Designing a minibinder against a BrnT family toxin

The target is a BrnT family toxin from Pseudomonadota.

Target sequence: MEIDYDPAKNAKNLRERGLSFDSVVDFDFSTAMFVIDTRREYGEVRWRALGQLHGRLHALVFTQTPVGVRVISFRKANRREVQRYEQATQP

Starting binder: NSRRTLRELLQLILYFSTTGDAAYARDRVREVIERMEREGEKDESVKGQGRRLYERLSRAAAAQAQ

Here is the predicted structure of the unmutated complex.
């Protein structure tokens, strides 16, 4: 799976959050919680995912590509998102 | 190869996320795991994601059958 993105957005994210979009290669999609992002009409399906990266929950916005994903946004999850994830994934 | 397999697993979890059809997705993930075993997949990350997804979908399918 290949990780694509706007290099300028990645540089900003790395500068402001210390988090490279390349790290999405280690994001655990298998246990993530997904919703389709309907906040705007994008001309393509955008997904919002809450999932684990190195033991910490993160929020990822992406689109699918033929060879992987294109990252739109990537950051640590906030407390409300953590609570929502835990409620959705409890036994 | 490992990149193709990760794309297939992503497609299946997105299918489950939109349809709620856990049993279908579980069975498709089982087929992917069996293929990885036949082909001798060495990437532990992709094998782990397949296993975790199978376990998640199996639990969801069991809950839906209740």
């Amino acid at each position: 799976m290949e990780i694509d993105y706007d290099p300028a957005k990645n540089a900003k994210n790395l500068r402001e959050r210390g988090l490279s979009f390349d790290s999405v290669v280690d994001f655990d999609f298998s246990t993530a919680m997904f919703v389709i992002d309907t906040r705007r009409e994008y001309g393509e399906v955008r997904w919002r995912a809450l999932g684990q990266l190195h033991g910490r929950l993160h929020a990822l916005v992406f689109t699918q590509t033929p060879v992987g994903v294109r990252v739109i946004s990537f950051r640590k999850a906030n407390r409300r998102e953590v609570q929502r994830y835990e409620q959705a994934t409890q036994p | 190869n490992s990149r193709r397999t990760l794309r297939e697993l992503l497609q299946l979890i997105l299918y489950f996320s939109t349809t709620g059809d856990a049993a279908y997705a579980r069975d498709r993930v089982r087929e992917v795991i069996e293929r990885m075993e036949r082909e001798g997949e060495k990437d532990e990350s992709v094998k782990g994601q397949g296993r975790r997804l199978y376990e998640r979908l199996s639990r969801a399918a069991a809950a839906q059958a209740q």

None of these binders has been made or tested; the structures and binding effects are all predictions.

1. We begin with R7I/L14V/L53N. The binder's Arg7 hydrogen-bonds to the backbone of target Pro66 and lies against Val67 and Gly68. Its Leu14 rests on target Phe34, Trp47 and Gln64, and its Leu53 grazes target Ser30. The modelled interaction gets much weaker. No reliable bound arrangement emerges, so we cannot tell which mutation does the damage, and we keep the starting design.

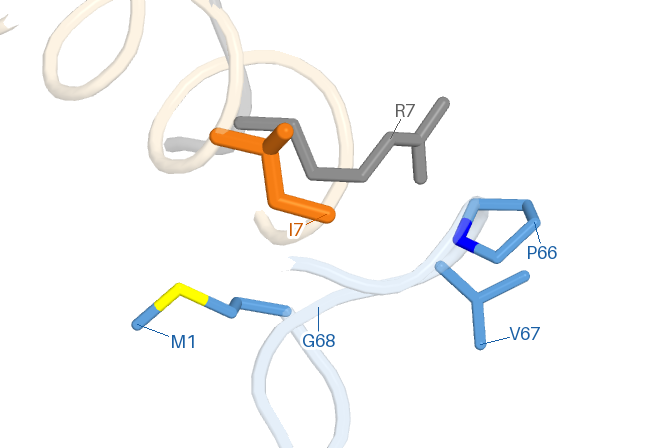
R7I is overlaid on the earlier pose, with the old side chain gray, the new one orange, and target Met1, Pro66, Val67 and Gly68 blue. Each close-up shows one of several predicted models, with close polar atoms joined by dashes; the text follows the consensus of the predictions, so the two can differ.

2. Next, R7M/R52Y/R56Q replaces three binder arginines. Arg7 sits on the target's Pro66 loop, Arg52 forms a salt bridge with target Asp28, and Arg56 hydrogen-bonds to the target backbone at Ser30 and Ala32. The latter two also touch target Thr31. The predicted loss is large, and the binder has no dependable placement. Giving up several polar anchors at once is a plausible cause.

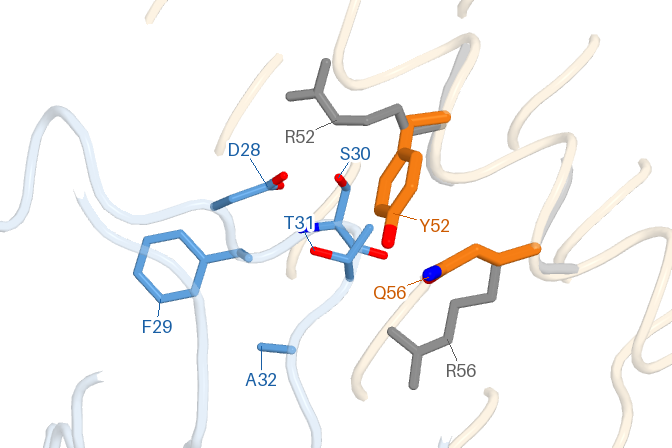
R52Y and R56Q are overlaid on the earlier pose beside target Asp28 through Ala32.

3. L10Y changes only the binder's Leu10, which nestles among target Phe29, Phe34 and Phe62. This is predicted to weaken binding sharply. There is no trustworthy complex to inspect, but tyrosine's larger ring and polar hydroxyl probably fit poorly in this hydrophobic cluster.

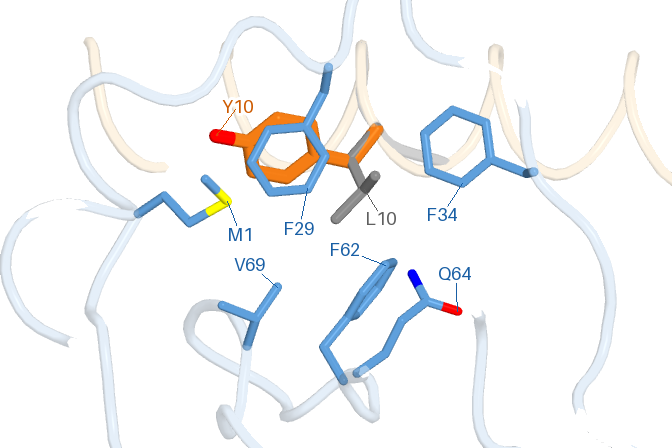
L10Y is overlaid on the earlier pose among target Phe29, Phe34 and Phe62.

4. In L6A/L14V/R52Y, the binder gives up Leu6 on target Met1, Leu14 on the target's Phe34 and Trp47 patch, and Arg52 opposite target Asp28. The result is a large predicted loss, with no settled binding mode. Two hydrophobic side chains shrink and a charge disappears, and any of these could be responsible.

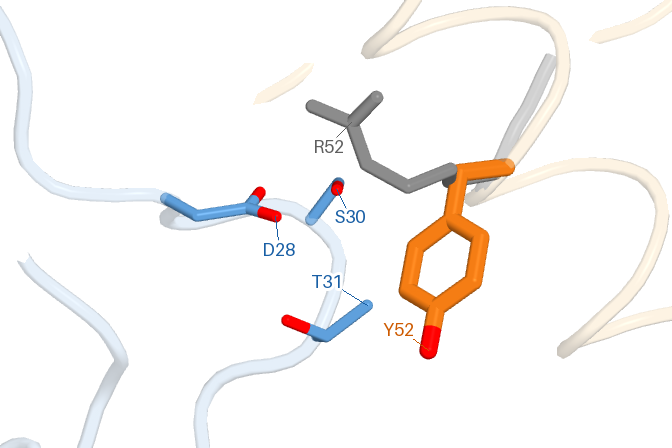
R52Y is overlaid on the earlier pose near target Asp28, Ser30 and Thr31.

5. L10M/Q49H alters the binder's Leu10, in the target's phenylalanine cluster, and its Gln49, which lies against target Ser30. The modelled interaction becomes far weaker, and the complex is too uncertain to read. Methionine is still hydrophobic, so shape may matter at position 10, although the new histidine could equally be at fault.

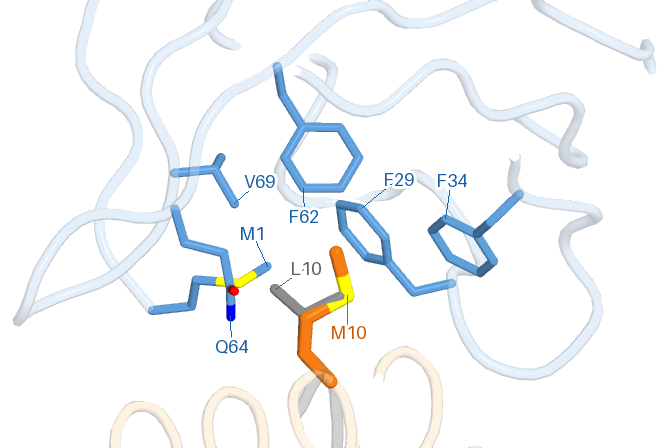
L10M is overlaid on the earlier pose with target Phe29, Phe34 and Phe62.

6. R52H acts alone on the binder arginine that pairs with target Asp28 and touches Thr31. Binding is predicted to weaken. His52 still meets target Thr31, but the salt bridge is gone, probably because histidine is shorter and mostly uncharged.

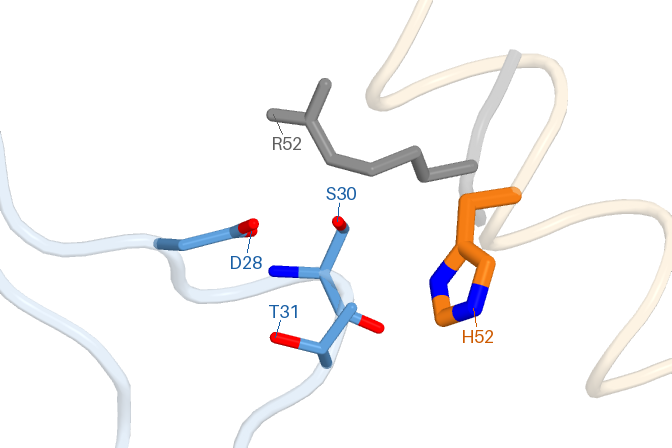
R52H appears with target Asp28, Ser30 and Thr31.

7. With L14W, tryptophan replaces the binder leucine that contacts target Phe34, Trp47 and Gln64. We see a large predicted loss and no convincing bound structure. An aromatic patch does not always welcome another ring, and the indole may simply be too bulky here.

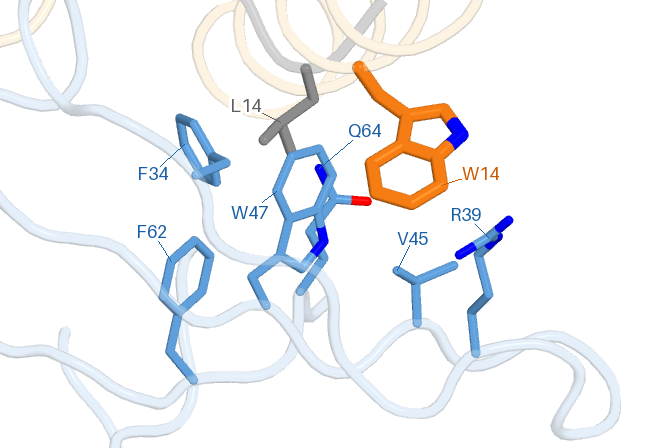
L14W is shown among target Phe34, Trp47, Phe62 and Gln64.

8. Q11L/L53H/R56K changes the binder's Gln11 and Leu53, which only brush target Gln64 and Ser30 respectively, and its Arg56, which bonds to the target backbone at Ser30 and Ala32. Predicted binding falls steeply, leaving the binder's position unresolved. Lysine keeps the charge but may fail to reproduce arginine's spread of hydrogen bonds, though this variant does not isolate that effect.

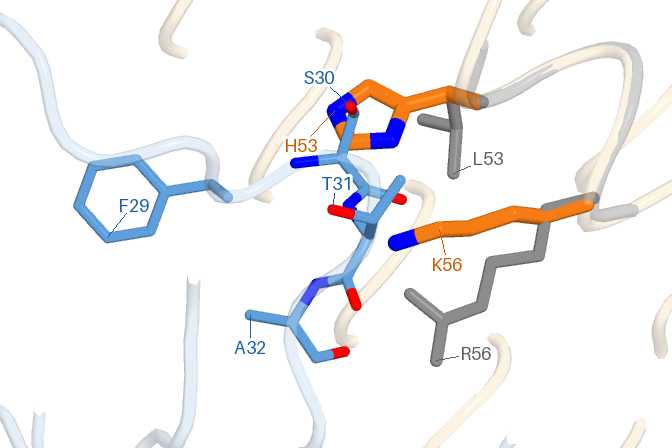
R56K and L53H are overlaid on the earlier pose beside target Phe29 through Ala32.

9. Now consider L6G/L10Q/Q49F. The binder's Leu6 touches target Met1, its Leu10 the target's phenylalanines, and its Gln49 target Ser30. The modelled interaction gets much weaker, with no clear docking arrangement. Glycine tends to destabilize helices, and glutamine brings a polar group to a greasy site, so there are several possible causes.

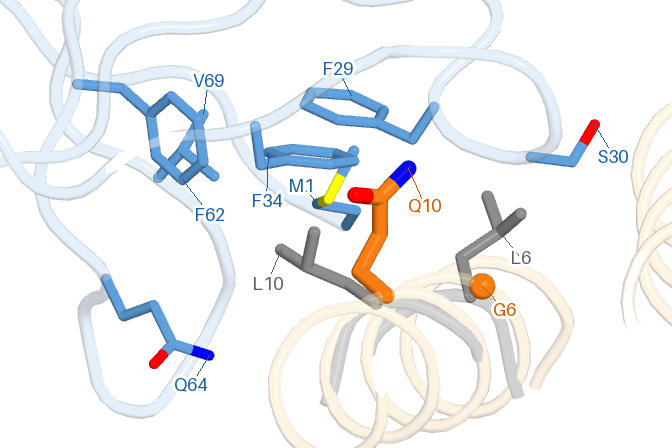
L10Q and L6G are overlaid on the earlier pose near target Met1, Phe29, Phe34 and Phe62.

10. R7L replaces the binder's Arg7, which bonds to the backbone of target Pro66 and leans on Val67 and Gly68. This is predicted to strengthen binding. Leu7 contacts only target Val67, so the contacts alone do not explain the gain; perhaps this site prefers an uncharged residue. We carry R7L forward in the best design so far.

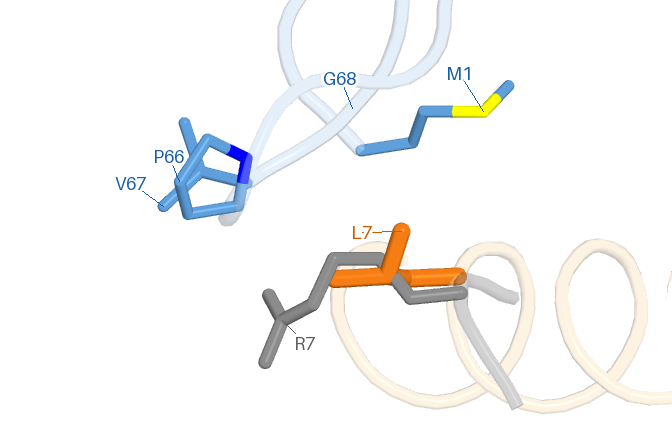
R7L appears with target Met1, Pro66, Val67 and Gly68.

11. On that background comes I13T/T18V/L53Y. The binder's Ile13 rests on target Phe34, its Thr18 meets target Trp47, and its Leu53 skims target Ser30. A large predicted loss follows, and the new contacts cannot be assigned. Less hydrophobic surface at position 13 or crowding at position 53 might contribute.

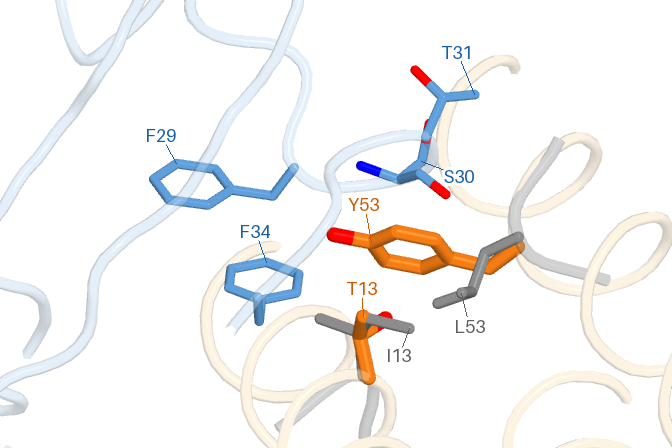
I13T and L53Y are shown with target Phe29, Ser30, Thr31 and Phe34.

12. L7H/S17T changes the binder's Leu7, on target Val67, and its Ser17, on target Trp47. The modelled interaction gets much stronger. His7 lies against target Met1, Val67 and Gly68 and hydrogen-bonds to the Gly68 backbone. Thr17 stays on target Trp47, and the binder's Gln49 gains a hydrogen bond to the backbone of target Phe29. Histidine may suit the loop by combining a compact ring with hydrogen bonding, while threonine offers the tryptophan an extra methyl group. We cannot divide the credit, and both mutations join the best design so far.

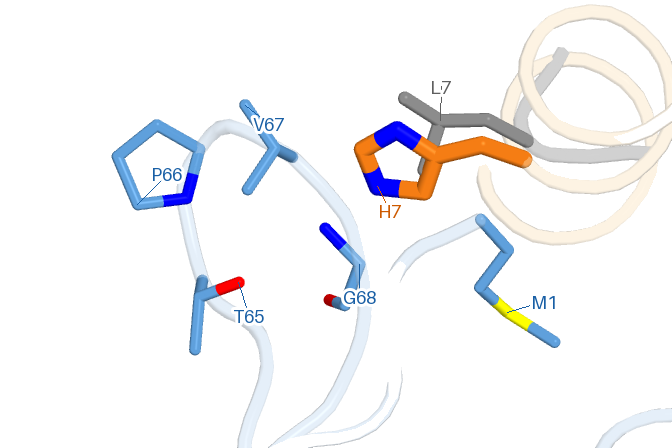
L7H appears beside target Met1 and Thr65 through Gly68.

13. H7F/D21N/Q49Y alters that binder histidine on the target's Gly68 loop, along with binder Asp21, a loop residue with no lasting target contact, and binder Gln49. By now Gln49 bonds to the target backbone at Phe27 and Phe29 and touches Asp28 and Ser30. Binding is predicted to weaken greatly. Phe7 contacts target Met1, Pro66, Val67 and Gly68 without a hydrogen bond, and Tyr49 only grazes target Asp28, Phe29 and Ser30. The lost bonds to the target backbone are a likely cause.

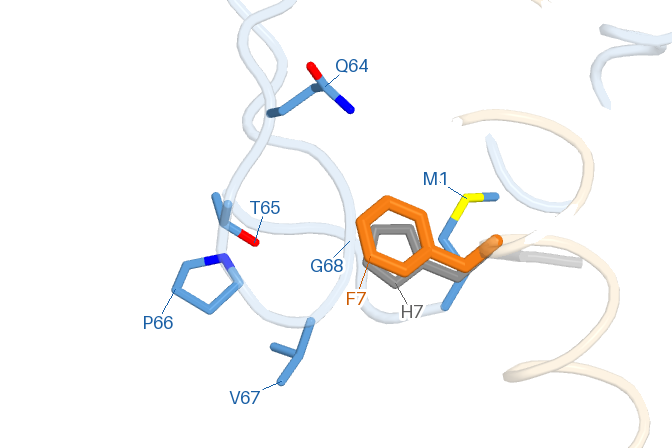
H7F is shown with target Met1 and Gln64 through Gly68.

14. L53H changes only the binder's Leu53, at the edge of target Ser30. Predicted binding is essentially unchanged. His53 sits more fully on Ser30, binder Arg56 gains a bond to the backbone of target Phe29, and binder Leu10 reaches target Met1. Meanwhile, the binder's Leu6, Leu10 and Ile13 lose contact with target Met1, Phe62 and Phe29, respectively. These shifts may cancel out, and we keep Leu53. The result also suggests that variant 8 suffered mainly from its other mutations.

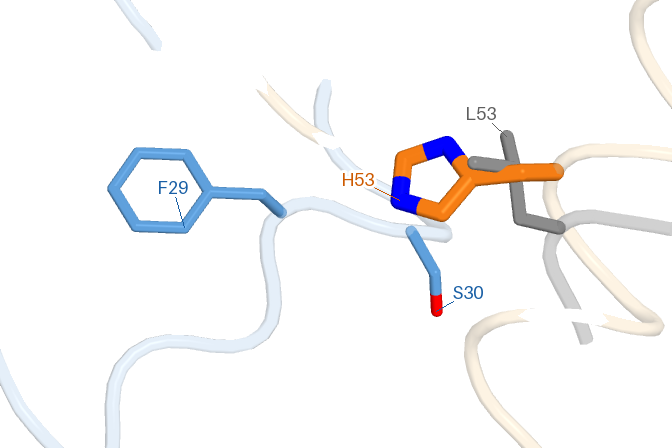
L53H appears next to target Phe29 and Ser30.

15. In Q11E/I13A/S45R, the binder's Gln11 starts in light contact with target Gln64, its Ile13 lies on target Phe29 and Phe34, and its Ser45 has no consistent partner. Here we get a predicted gain. Glu11 hydrogen-bonds to target Gln64, Ala13 still touches target Phe34, and Arg45 forms a salt bridge with target Asp26. Binder Arg3 also bonds to the backbone of target Met1, and binder Leu53 settles onto target Ser30. The new polar links plausibly outweigh any packing lost at position 13, though no mutation is tested alone. All three enter the best design so far.

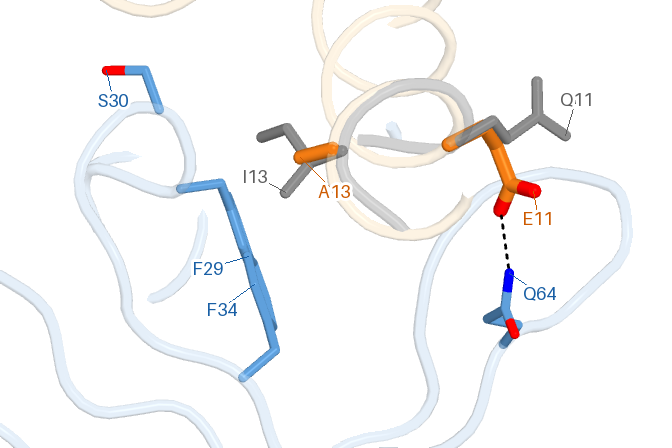
I13A and Q11E are shown with target Phe29, Ser30, Phe34 and Gln64.

16. L6F/L53M replaces two binder leucines, Leu6 on target Met1 and Leu53 on target Ser30. The modelled interaction becomes far weaker. Phe6 hardly reaches Met1, while Met53 keeps the Ser30 contact. Binder Arg3 trades its bond to target Met1 for a salt bridge with target Glu2, binder Arg45 bonds to the backbone of target Val25, and binder Arg56 touches target Thr31. A poor fit for the ring at position 6 is possible, but these mixed changes do not fully explain the size of the loss.

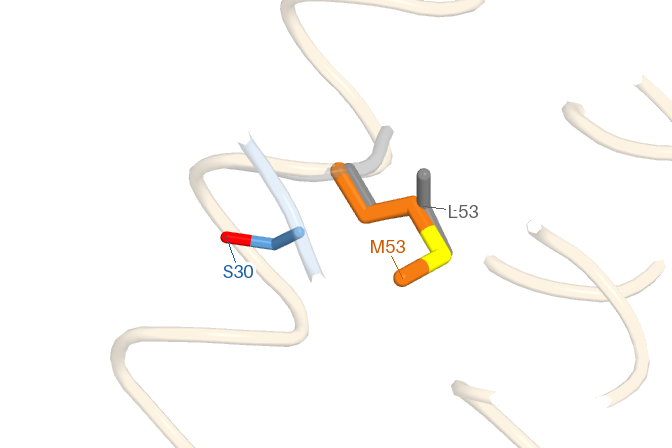
L53M appears beside target Ser30.

17. E11I/L14F/R45E changes the binder's Glu11, bonded to target Gln64, its Leu14, against target Phe34, Trp47, Phe62 and Gln64, and its Arg45, paired with target Asp26. The predicted loss is large, and no credible complex results. Isoleucine cannot make the side-chain hydrogen bond, phenylalanine may crowd the aromatic patch, and glutamate probably repels Asp26.

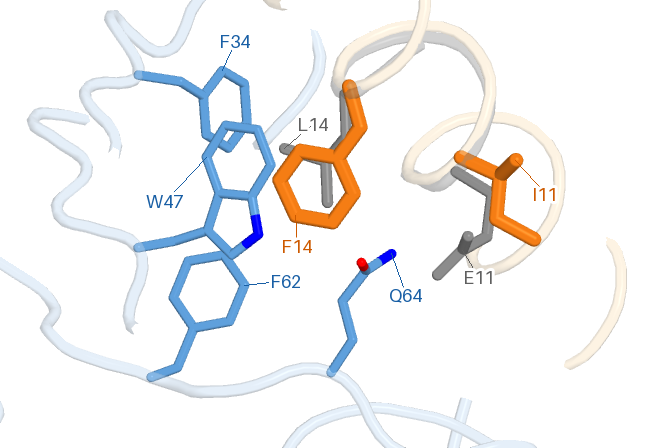
L14F and E11I are shown with target Phe34, Trp47, Phe62 and Gln64.

18. L14A puts alanine in place of the binder leucine that spans target Phe34, Trp47, Phe62 and Gln64. This is predicted to weaken binding greatly. Ala14 reaches only Trp47, and binder Glu11 loses its bond to target Gln64, although binder Arg45 gains one to the backbone of target Val25. Taken with L14W, this suggests a site that needs filling but has limited room.

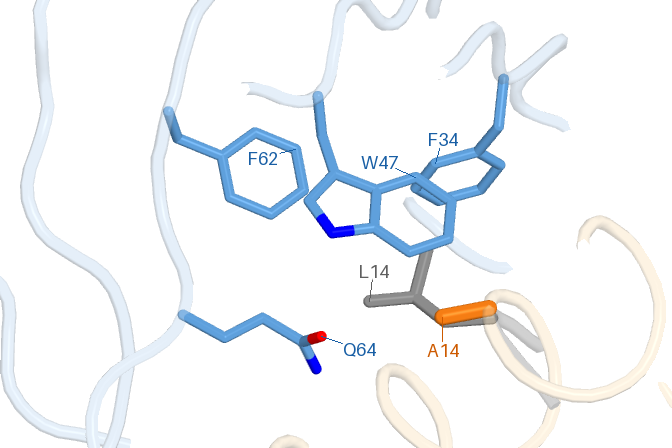
L14A appears among target Phe34, Trp47, Phe62 and Gln64.

The best design overall is variant 15, which carries R7H/Q11E/I13A/S17T/S45R relative to the start. It is predicted to bind much more strongly than the starting design, and its interface is modelled with confidence.

Final binder: NSRRTLHELLELALYFTTTGDAAYARDRVREVIERMEREGEKDERVKGQGRRLYERLSRAAAAQAQ

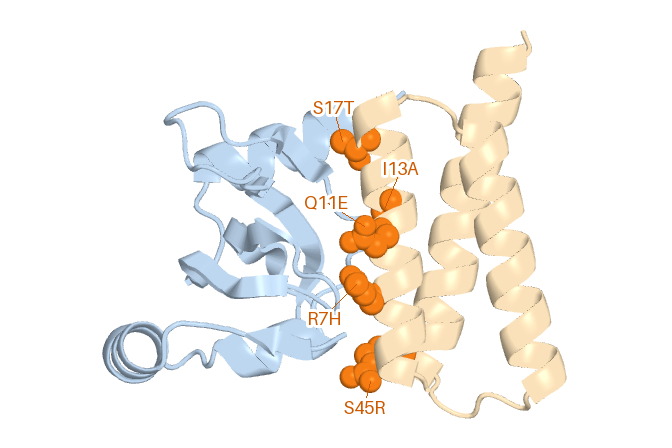
The final complex shows the target in pale blue and the binder in pale orange, with side chains that differ from the start as orange spheres.

So what does this target want from a binder? On the binder's first helix, the predictions favor medium-sized aliphatic side chains, Leu10 and Leu14, against the target's aromatic surface of Phe29, Phe34, Trp47 and Phe62. Around them, the binder's Leu6 covers target Met1, its Ala13 meets target Phe34, and its Thr17 and Thr18 lie on target Trp47. At binder position 7, leucine is favored over arginine, and histidine does better still when it arrives with Thr17. In the final model His7 rests on target Met1, Val67 and Gly68, though its earlier hydrogen bond is not seen.

On the binder's third helix, the predictions favor long polar side chains: Arg45 and Arg52 facing target Asp26 and Asp28, and Gln49 and Arg56 bonding to the target backbone between Phe27 and Ala32. Binder Glu11 adds a link from the first helix to target Gln64. Of these polar positions, only 52 is tested by a single mutation, so the others are less certain.

The predictions disfavor tyrosine at binder position 10, either tryptophan or alanine at position 14, and histidine in place of the salt-bridging Arg52. They also argue against removing several hydrogen bonds to the target's backbone at once.